The target was a bacterial glutamate racemase, with the sequence: MENKPFHTLKVGVFDSGLGGLTVLSELTKVSSGVKFFYLGDTARVPYGIRSDETIIKYSLECTRFLLKFEIDILVIACNTASAKATEVLKKEFPFLKIFEVITPAVEVVSSVAKRSVGIIGTPATVKSNIYLTRLKALNPSLEVFQKPTPLLVPLVEEGITDGKVAFEVLKYYLWEWKEKIDTLLLGCTHYPLLENSIKKLFPHWGIVNSAKPLAQKLKPLLNFGGKNEIRLYFTDKTAFLEDMVKRVSLKGEVKGVEIGNLL

The starting binder was a nanobody (VHH), numbered sequentially along its chain: EVQLVESGGGLVQAGGSLRLSCAASGSISSDDDVGWYRQAPGKQRVVVASILSGGSTNYSNSVKGRFTISRDNAKNTVYLQMNSLKPEDTAVYYCWLLRGGRRFYWGQGTQVTVSS

Structure prediction before any mutation:
Amino acid sequence: MENKPFHTLKVGVFDSGLGGLTVLSELTKVSSGVKFFYLGDTARVPYGIRSDETIIKYSLECTRFLLKFEIDILVIACNTASAKATEVLKKEFPFLKIFEVITPAVEVVSSVAKRSVGIIGTPATVKSNIYLTRLKALNPSLEVFQKPTPLLVPLVEEGITDGKVAFEVLKYYLWEWKEKIDTLLLGCTHYPLLENSIKKLFPHWGIVNSAKPLAQKLKPLLNFGGKNEIRLYFTDKTAFLEDMVKRVSLKGEVKGVEIGNLL
Amino acid sequence: EVQLVESGGGLVQAGGSLRLSCAASGSISSDDDVGWYRQAPGKQRVVVASILSGGSTNYSNSVKGRFTISRDNAKNTVYLQMNSLKPEDTAVYYCWLLRGGRRFYWGQGTQVTVSS
């Protein structure tokens, strides 16, 4: 048998914007010897206010872009795209292994929550009831509370993840749940950057973020030894792009950043 | 529920070969991912080889050119052909299966010991 040239596993990750970098960060932390291609569709964010047809169309376009790099695995980091587009993408690209962020997060919550869970996310994610519906399907007795927390996205993008302003915004949203929940689900890709501040304010809560459950689930597929390589792609330059890239911790060598009309 | 049973491990001299087999208790479908990982004493588990449902085969750098993963879905079996074995390949080898992209199943492992 003739041996072919070595193939390095290639993982494509797309998100509607900058928040998916938190998912990429967690994936790189559990990986070794993997090539990552990240696409943030910053020109068309937010997805959560679009029709289902539009979200699916955008997700198909993002996936086709990433397929140019011959990716082996697609990760849908965007919560909205995960909810609306996953089944269409699987049908359209049956040769592609596709993972999304919602299912692993629901599985972890169902295993760690004792009685009650609070879900925070964008208004679109909360209105979709995707987390509520799936959690109640796995555990009908679980008390589930949910709340849109739209101020947390711009807070994170401005780098205000700690200190008095961050604490007051977090209290504004979360204080009413202080004695009502035992577990908080962070249903947005930006929110992991607030996790430490939430732990300071509510030290007795379990916290399940949107990125770590997927990364831990995929860890057995991603640990080949050696250094990761990372390429970042964004469809538009936004005010906080460079700062957000600096704030996330990416394990591996960032080989390039490309910004422009890529779709 | 899938149970995985590895076989074919043992003691072998450096430069030798072994073929590991992993028998699944149920069907292995084309939508399943399969693979092998290993754990050497005192080390973390690392991927050795995998076949993803899309057809891609992947190998760690330490085994490329020496190991070959294959699958026979008709026999519900995954194989790892290990040639040119080195003492550094000494580990417990575990088969794994990812059912439909959602649930992992793991074998109990088979010991491979490569003497110099």

All structures and outcomes below were predicted computationally, and none was tested by experiment.

In the first mutant, Phe104 in CDR3 of the binder was changed to Gln, and binding was predicted to be far better. The phenyl ring had rested against the target's Pro220 and Leu221, whereas the glutamine kept only the contact with Pro220. Elsewhere, the binder's Asp33 now reached the target's Leu221, Leu52 met the target's Lys97, and Ser56 lay against the target's Asp72. Removing the rigid ring may have let the nanobody settle more closely across the whole site. This mutant became the parent, the design on which further replacements were made.

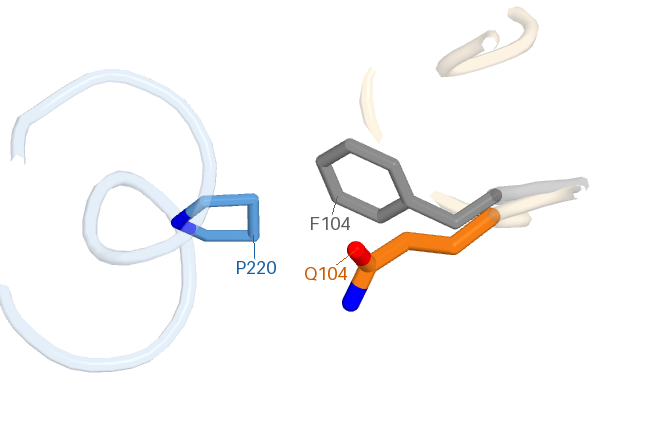
Phe104 to Gln beside the target's Pro220, with the old binder laid onto the new pose; in the close-ups, old side chains are gray, new ones orange and target residues blue. Here and below, any dashes link polar atoms that lie close in one sampled model; a bond that most other predictions lack is treated as absent in the text.

With Leu52 to Ser in CDR2 and Arg102 to Asn in CDR3, the binder was expected to bind far worse than the parent. Leu52 had lain against the target's Ile73 and Lys97, and Arg102 had formed a salt bridge with the target's Glu107. The mutant could not be placed reliably on the target. Serine offers little nonpolar surface and asparagine has no charge, so either replacement, or both, could have been responsible. Neither was kept.

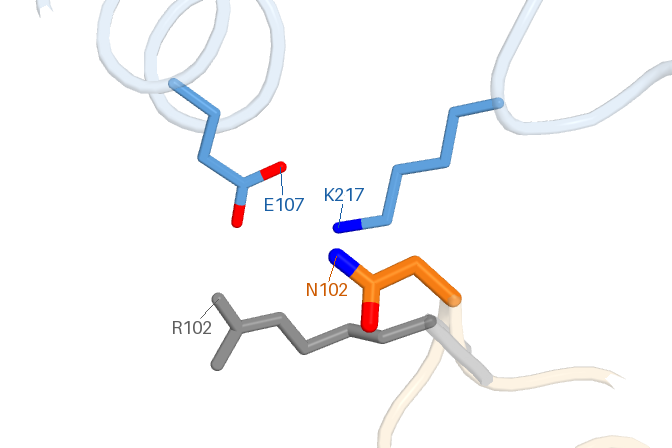
Arg102 to Asn near the target's Glu107 and Lys217, with the mutant laid onto the parent's pose.

Introducing Tyr59 to Trp in CDR2 left the modelled grip on the target about the same. The tyrosine had touched the target's Lys4 and Pro5, while the tryptophan leaned on Phe6 instead. The main-chain hydrogen bond to the target's His7 persisted, and the binder's Asn58 gained a hydrogen bond to the target's Asp72. One aromatic contact seems to have been traded for another of similar value, and the parent was retained.

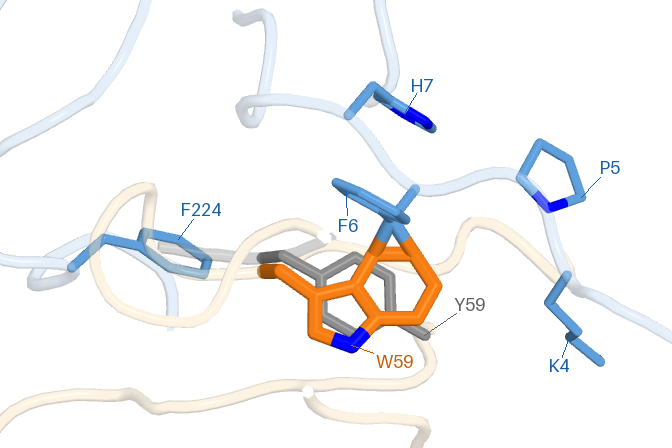
Tyr59 to Trp with the target's Lys4, Pro5, Phe6, His7 and Phe224.

For Gly101 to Tyr in CDR3, predicted binding was down relative to the parent. Glycine had only grazed the target's Lys217, whereas tyrosine lay against Lys97, Phe99 and Lys217, and the binder's Lys64 gained a contact with the target's Phe6. These added contacts did not explain the decline. The broad, rigid ring may have been an awkward shape for this site, and the replacement was dropped.

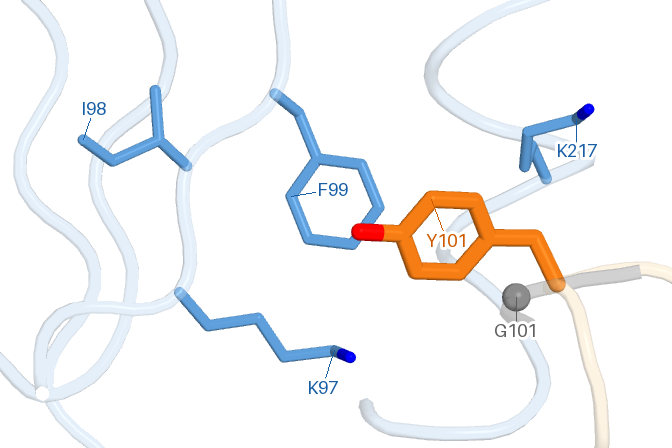
Gly101 to Tyr with the target's Lys97, Ile98, Phe99 and Lys217.

The binder was next changed by Ser56 to Leu in CDR2, and a large impairment of binding was predicted. The serine had sat against the target's Asp72 and formed a hydrogen bond with it. Leucine has no side-chain donor and would bring a bulky hydrocarbon up to the carboxylate, which may be why no dependable binding arrangement emerged. The parent was unchanged.

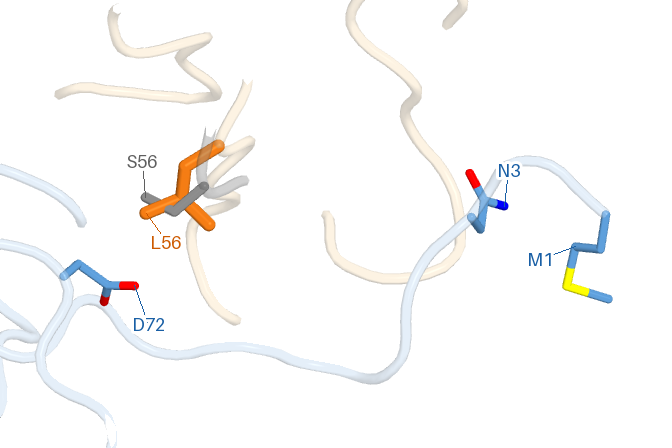
Ser56 to Leu near the target's Met1, Asn3 and Asp72.

Carrying Ser56 to Gly, the modelled complex appeared far less stable than that of the parent. Again the binder found no well-defined position. Since glycine adds no bulk, crowding could not account for both results at this site. The shared loss of the hydroxyl that bonded to the target's Asp72 was the simpler explanation, although glycine may also have loosened the loop. Ser56 stayed.

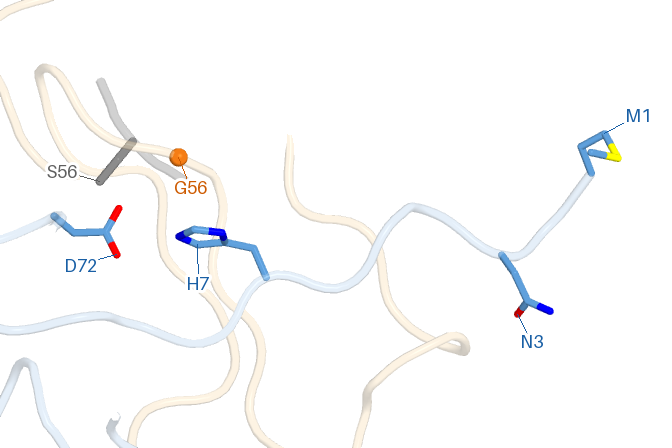
Ser56 to Gly near the target's Met1, Asn3, His7 and Asp72.

When Gly54 in CDR2 was changed to Gln, binding was predicted to be comparable to the parent's. Glycine had scarcely reached the target's Phe95, while glutamine extended along Phe95, Leu96 and Lys97. The binder's Lys64 also gained contact with the target's Phe6 and hydrogen bonds to its backbone and to Thr8. There was evidently room for a side chain at position 54, but the extra contacts brought no clear advantage, and the mutant was set aside.

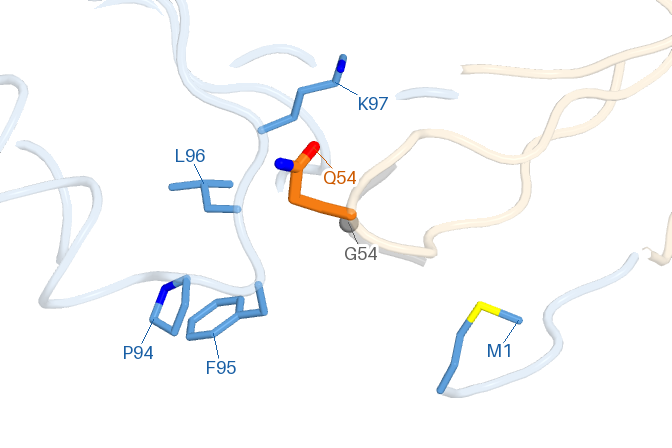
Gly54 to Gln with the target's Met1, Pro94, Phe95, Leu96 and Lys97.

With Gly54 to Leu, the binder was expected to bind about as well as the parent. Leucine covered the same stretch of the target, Phe95 to Lys97, while the binder's Asn58 lost its hydrogen bond to the target's His7. Polar and nonpolar side chains had now fared alike, suggesting a permissive position that contributed little by itself. This replacement was not kept either.

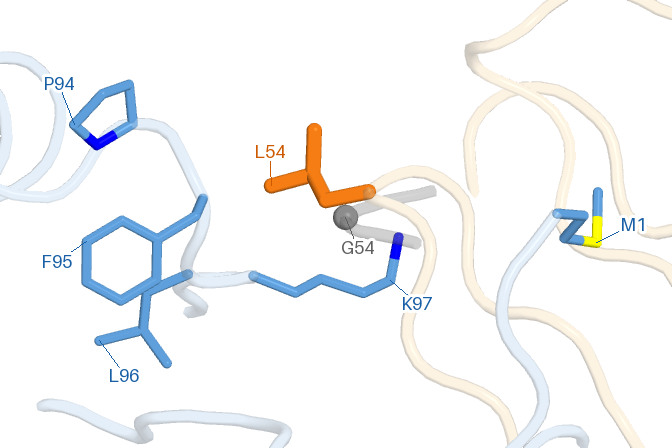
Gly54 to Leu with the target's Met1, Pro94, Phe95, Leu96 and Lys97.

Grafting Leu52 to Ser and Ser56 to Thr onto the parent greatly loosened its predicted grip. No credible complex was obtained in which to follow the former contacts of Leu52 with the target's Ile73 and Lys97, or of Ser56 with the target's Asp72. Threonine retains a hydroxyl, though its added methyl might disturb the bonding geometry. Both mutants containing Ser52 had fared poorly, which was consistent with a need for leucine there, but each carried another replacement that could have done the damage. The pair was discarded.

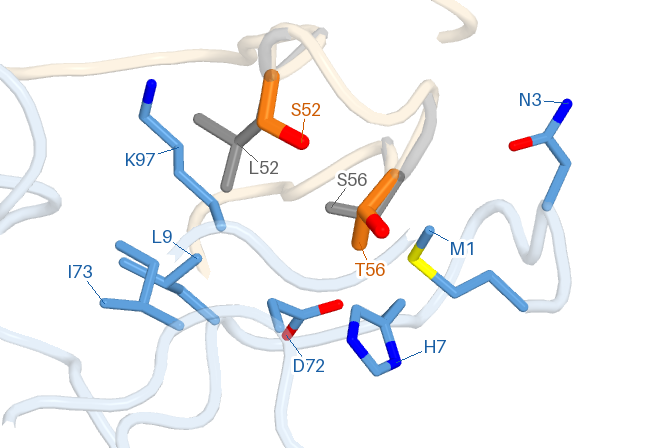
Leu52 to Ser and Ser56 to Thr, laid onto the parent's pose, with the target's Met1, Asn3, His7, Leu9, Asp72, Ile73 and Lys97.

For Asp33 to Gln in CDR1 together with Tyr59 to Met in CDR2, computed binding was down sharply. Asp33 had formed a salt bridge with the target's Lys97 and touched Leu221, while Tyr59 had met the target's Lys4 and Pro5 and bonded through its backbone to His7. The mutant's placement was too uncertain to assign contacts. Loss of the negative charge beside Lys97 was a plausible cause, but so was loss of the aromatic ring, which the earlier tryptophan had preserved. The parent was retained.

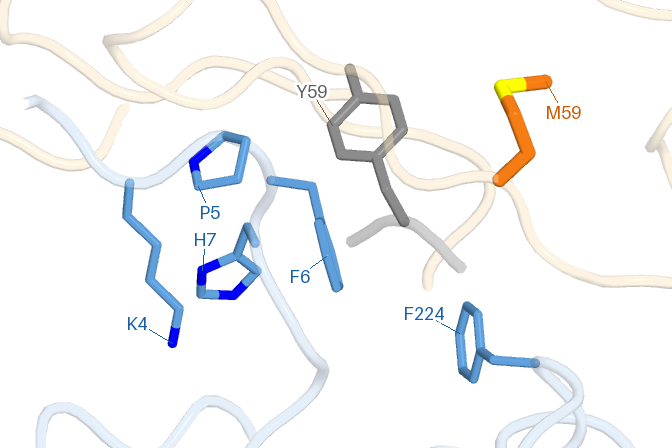
Tyr59 to Met near the target's Lys4, Pro5, Phe6, His7 and Phe224.

The binder was then changed by Asn58 to His in CDR2, and the predicted consequence was a large impairment. Histidine kept the contacts with the target's Leu9 and Phe224 and added one with Asp72, but lacked the hydrogen bond to His7. The binder's Ser56 lost both its contact and its hydrogen bond with the target's Asp72, and Tyr59 left the target's Pro5, although Lys64 gained a contact with the target's Phe6. The His7 bond had already disappeared without penalty in the Leu54 mutant, so the likelier cause was that the larger ring displaced Ser56 from its partner. Asn58 was kept.

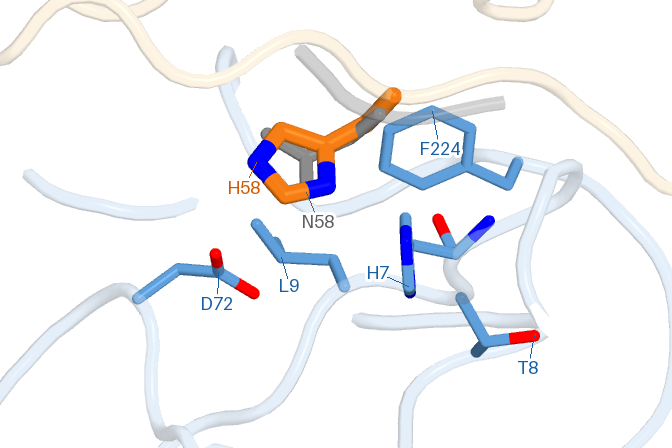
Asn58 to His with the target's His7, Thr8, Leu9, Asp72 and Phe224.

Carrying Gly54 to Thr in CDR2 and Gly101 to Leu in CDR3, the modelled complex appeared more stable than that of the parent. Thr54 lay along the target's Phe95, Leu96 and Lys97. Leu101, where glycine had only brushed the target's Lys217, nestled among Phe99, Lys217, Leu218 and Leu221, a largely hydrophobic patch well suited to a branched aliphatic side chain. The binder's Asn58 again lost its bond to the target's His7. The neutral results at position 54 hinted that Leu101 mattered more, but neither replacement was examined alone. Both were carried forward in the new parent.

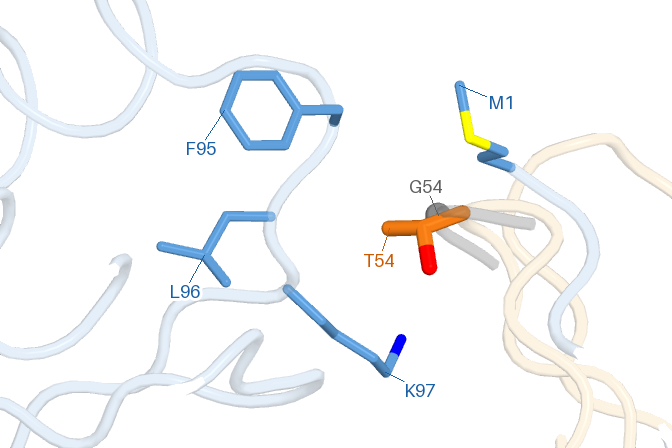
Gly54 to Thr with the target's Met1, Phe95, Leu96 and Lys97.

When Asn58 was changed to Trp in this parent, binding was predicted to be far poorer. The asparagine had fitted against the target's Leu9 and Phe224, and with tryptophan no trustworthy arrangement of the complex was found. Together with the histidine result, this suggested a space too confined for a ring, despite its hydrophobic neighbours. The replacement was dropped.

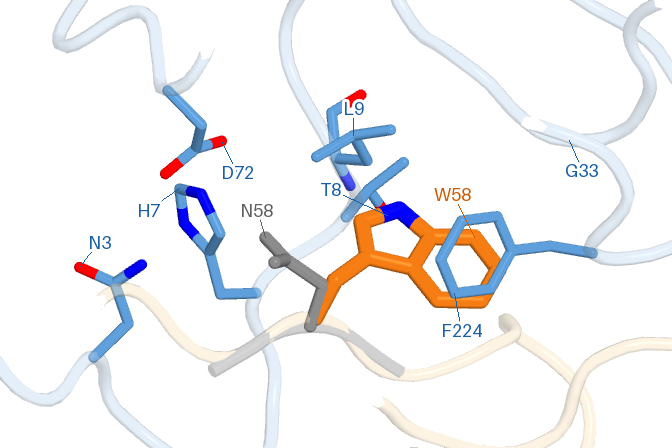
Asn58 to Trp, laid onto the parent's pose, with the target's Asn3, His7, Thr8, Leu9, Gly33, Asp72 and Phe224.

With Ser53 to Gly in CDR2 and Leu101 to Tyr in CDR3, the binder was expected to bind worse than the parent. Ser53 had formed a hydrogen bond with the target's Lys97, whereas glycine made no lasting contact. Tyr101 still touched the target's Phe99 and Lys217 but not Leu218 or Leu221. The binder's Val46 gained a contact with the target's Asn223, and Arg102 formed a salt bridge with the target's Glu107 while approaching the like charge of Lys217. The decline agreed with the earlier result for tyrosine at position 101, although the lost serine bond could also have contributed. Neither replacement was kept.

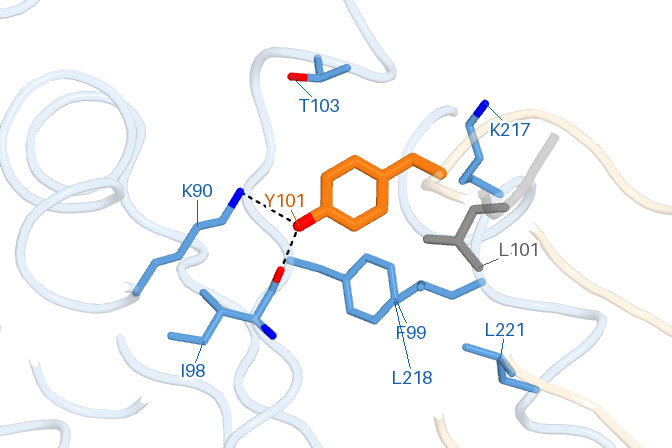
Leu101 to Tyr with the target's Lys90, Ile98, Phe99, Thr103, Lys217, Leu218 and Leu221.

The best design overall therefore carried Gly54 to Thr, Gly101 to Leu and Phe104 to Gln. It was predicted to bind far better than the starting nanobody, through a confidently modelled interface.

Its sequence was: EVQLVESGGGLVQAGGSLRLSCAASGSISSDDDVGWYRQAPGKQRVVVASILSTGSTNYSNSVKGRFTISRDNAKNTVYLQMNSLKPEDTAVYYCWLLRGLRRQYWGQGTQVTVSS

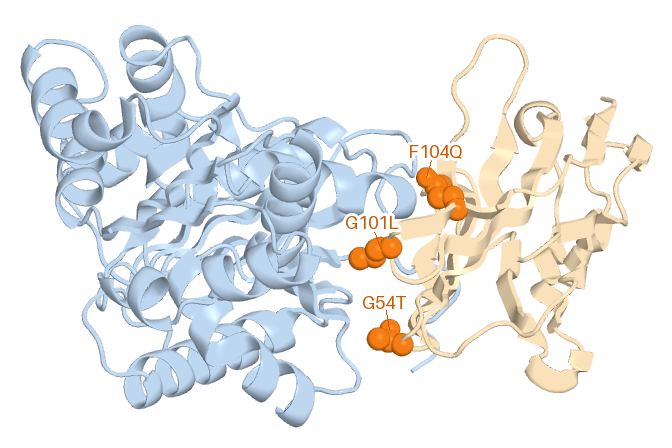
The whole final complex, with the target in pale blue, the binder in pale orange and the side chains that differ from the start as orange spheres.

The predictions favored a binder with small polar side chains near the target's Asp72: serine at position 56 to form a hydrogen bond with it, and a compact asparagine at 58 against the target's Leu9 and Phe224. Around the target's Lys97 they favored retaining the binder's Asp33 for its charge, Leu52 for nonpolar contact and Ser53 for its hydroxyl, although these were only ever changed alongside other residues. Position 54 accepted varied side chains, and position 59 accepted tyrosine or tryptophan. In CDR3, the preferred combination was leucine at 101, against the target's Phe99, Leu218 and Leu221, and glutamine rather than phenylalanine at 104, beside the target's Pro220. The binder's Trp96 and Leu98 also met the target's Leu221, and framework residues Arg45, Val47 and Ser60 held the target's Asn223 and Phe224, but none of these was varied. The changes to avoid, by these predictions, were removing the hydroxyl at 56, placing a ring at 58 and putting tyrosine at 101.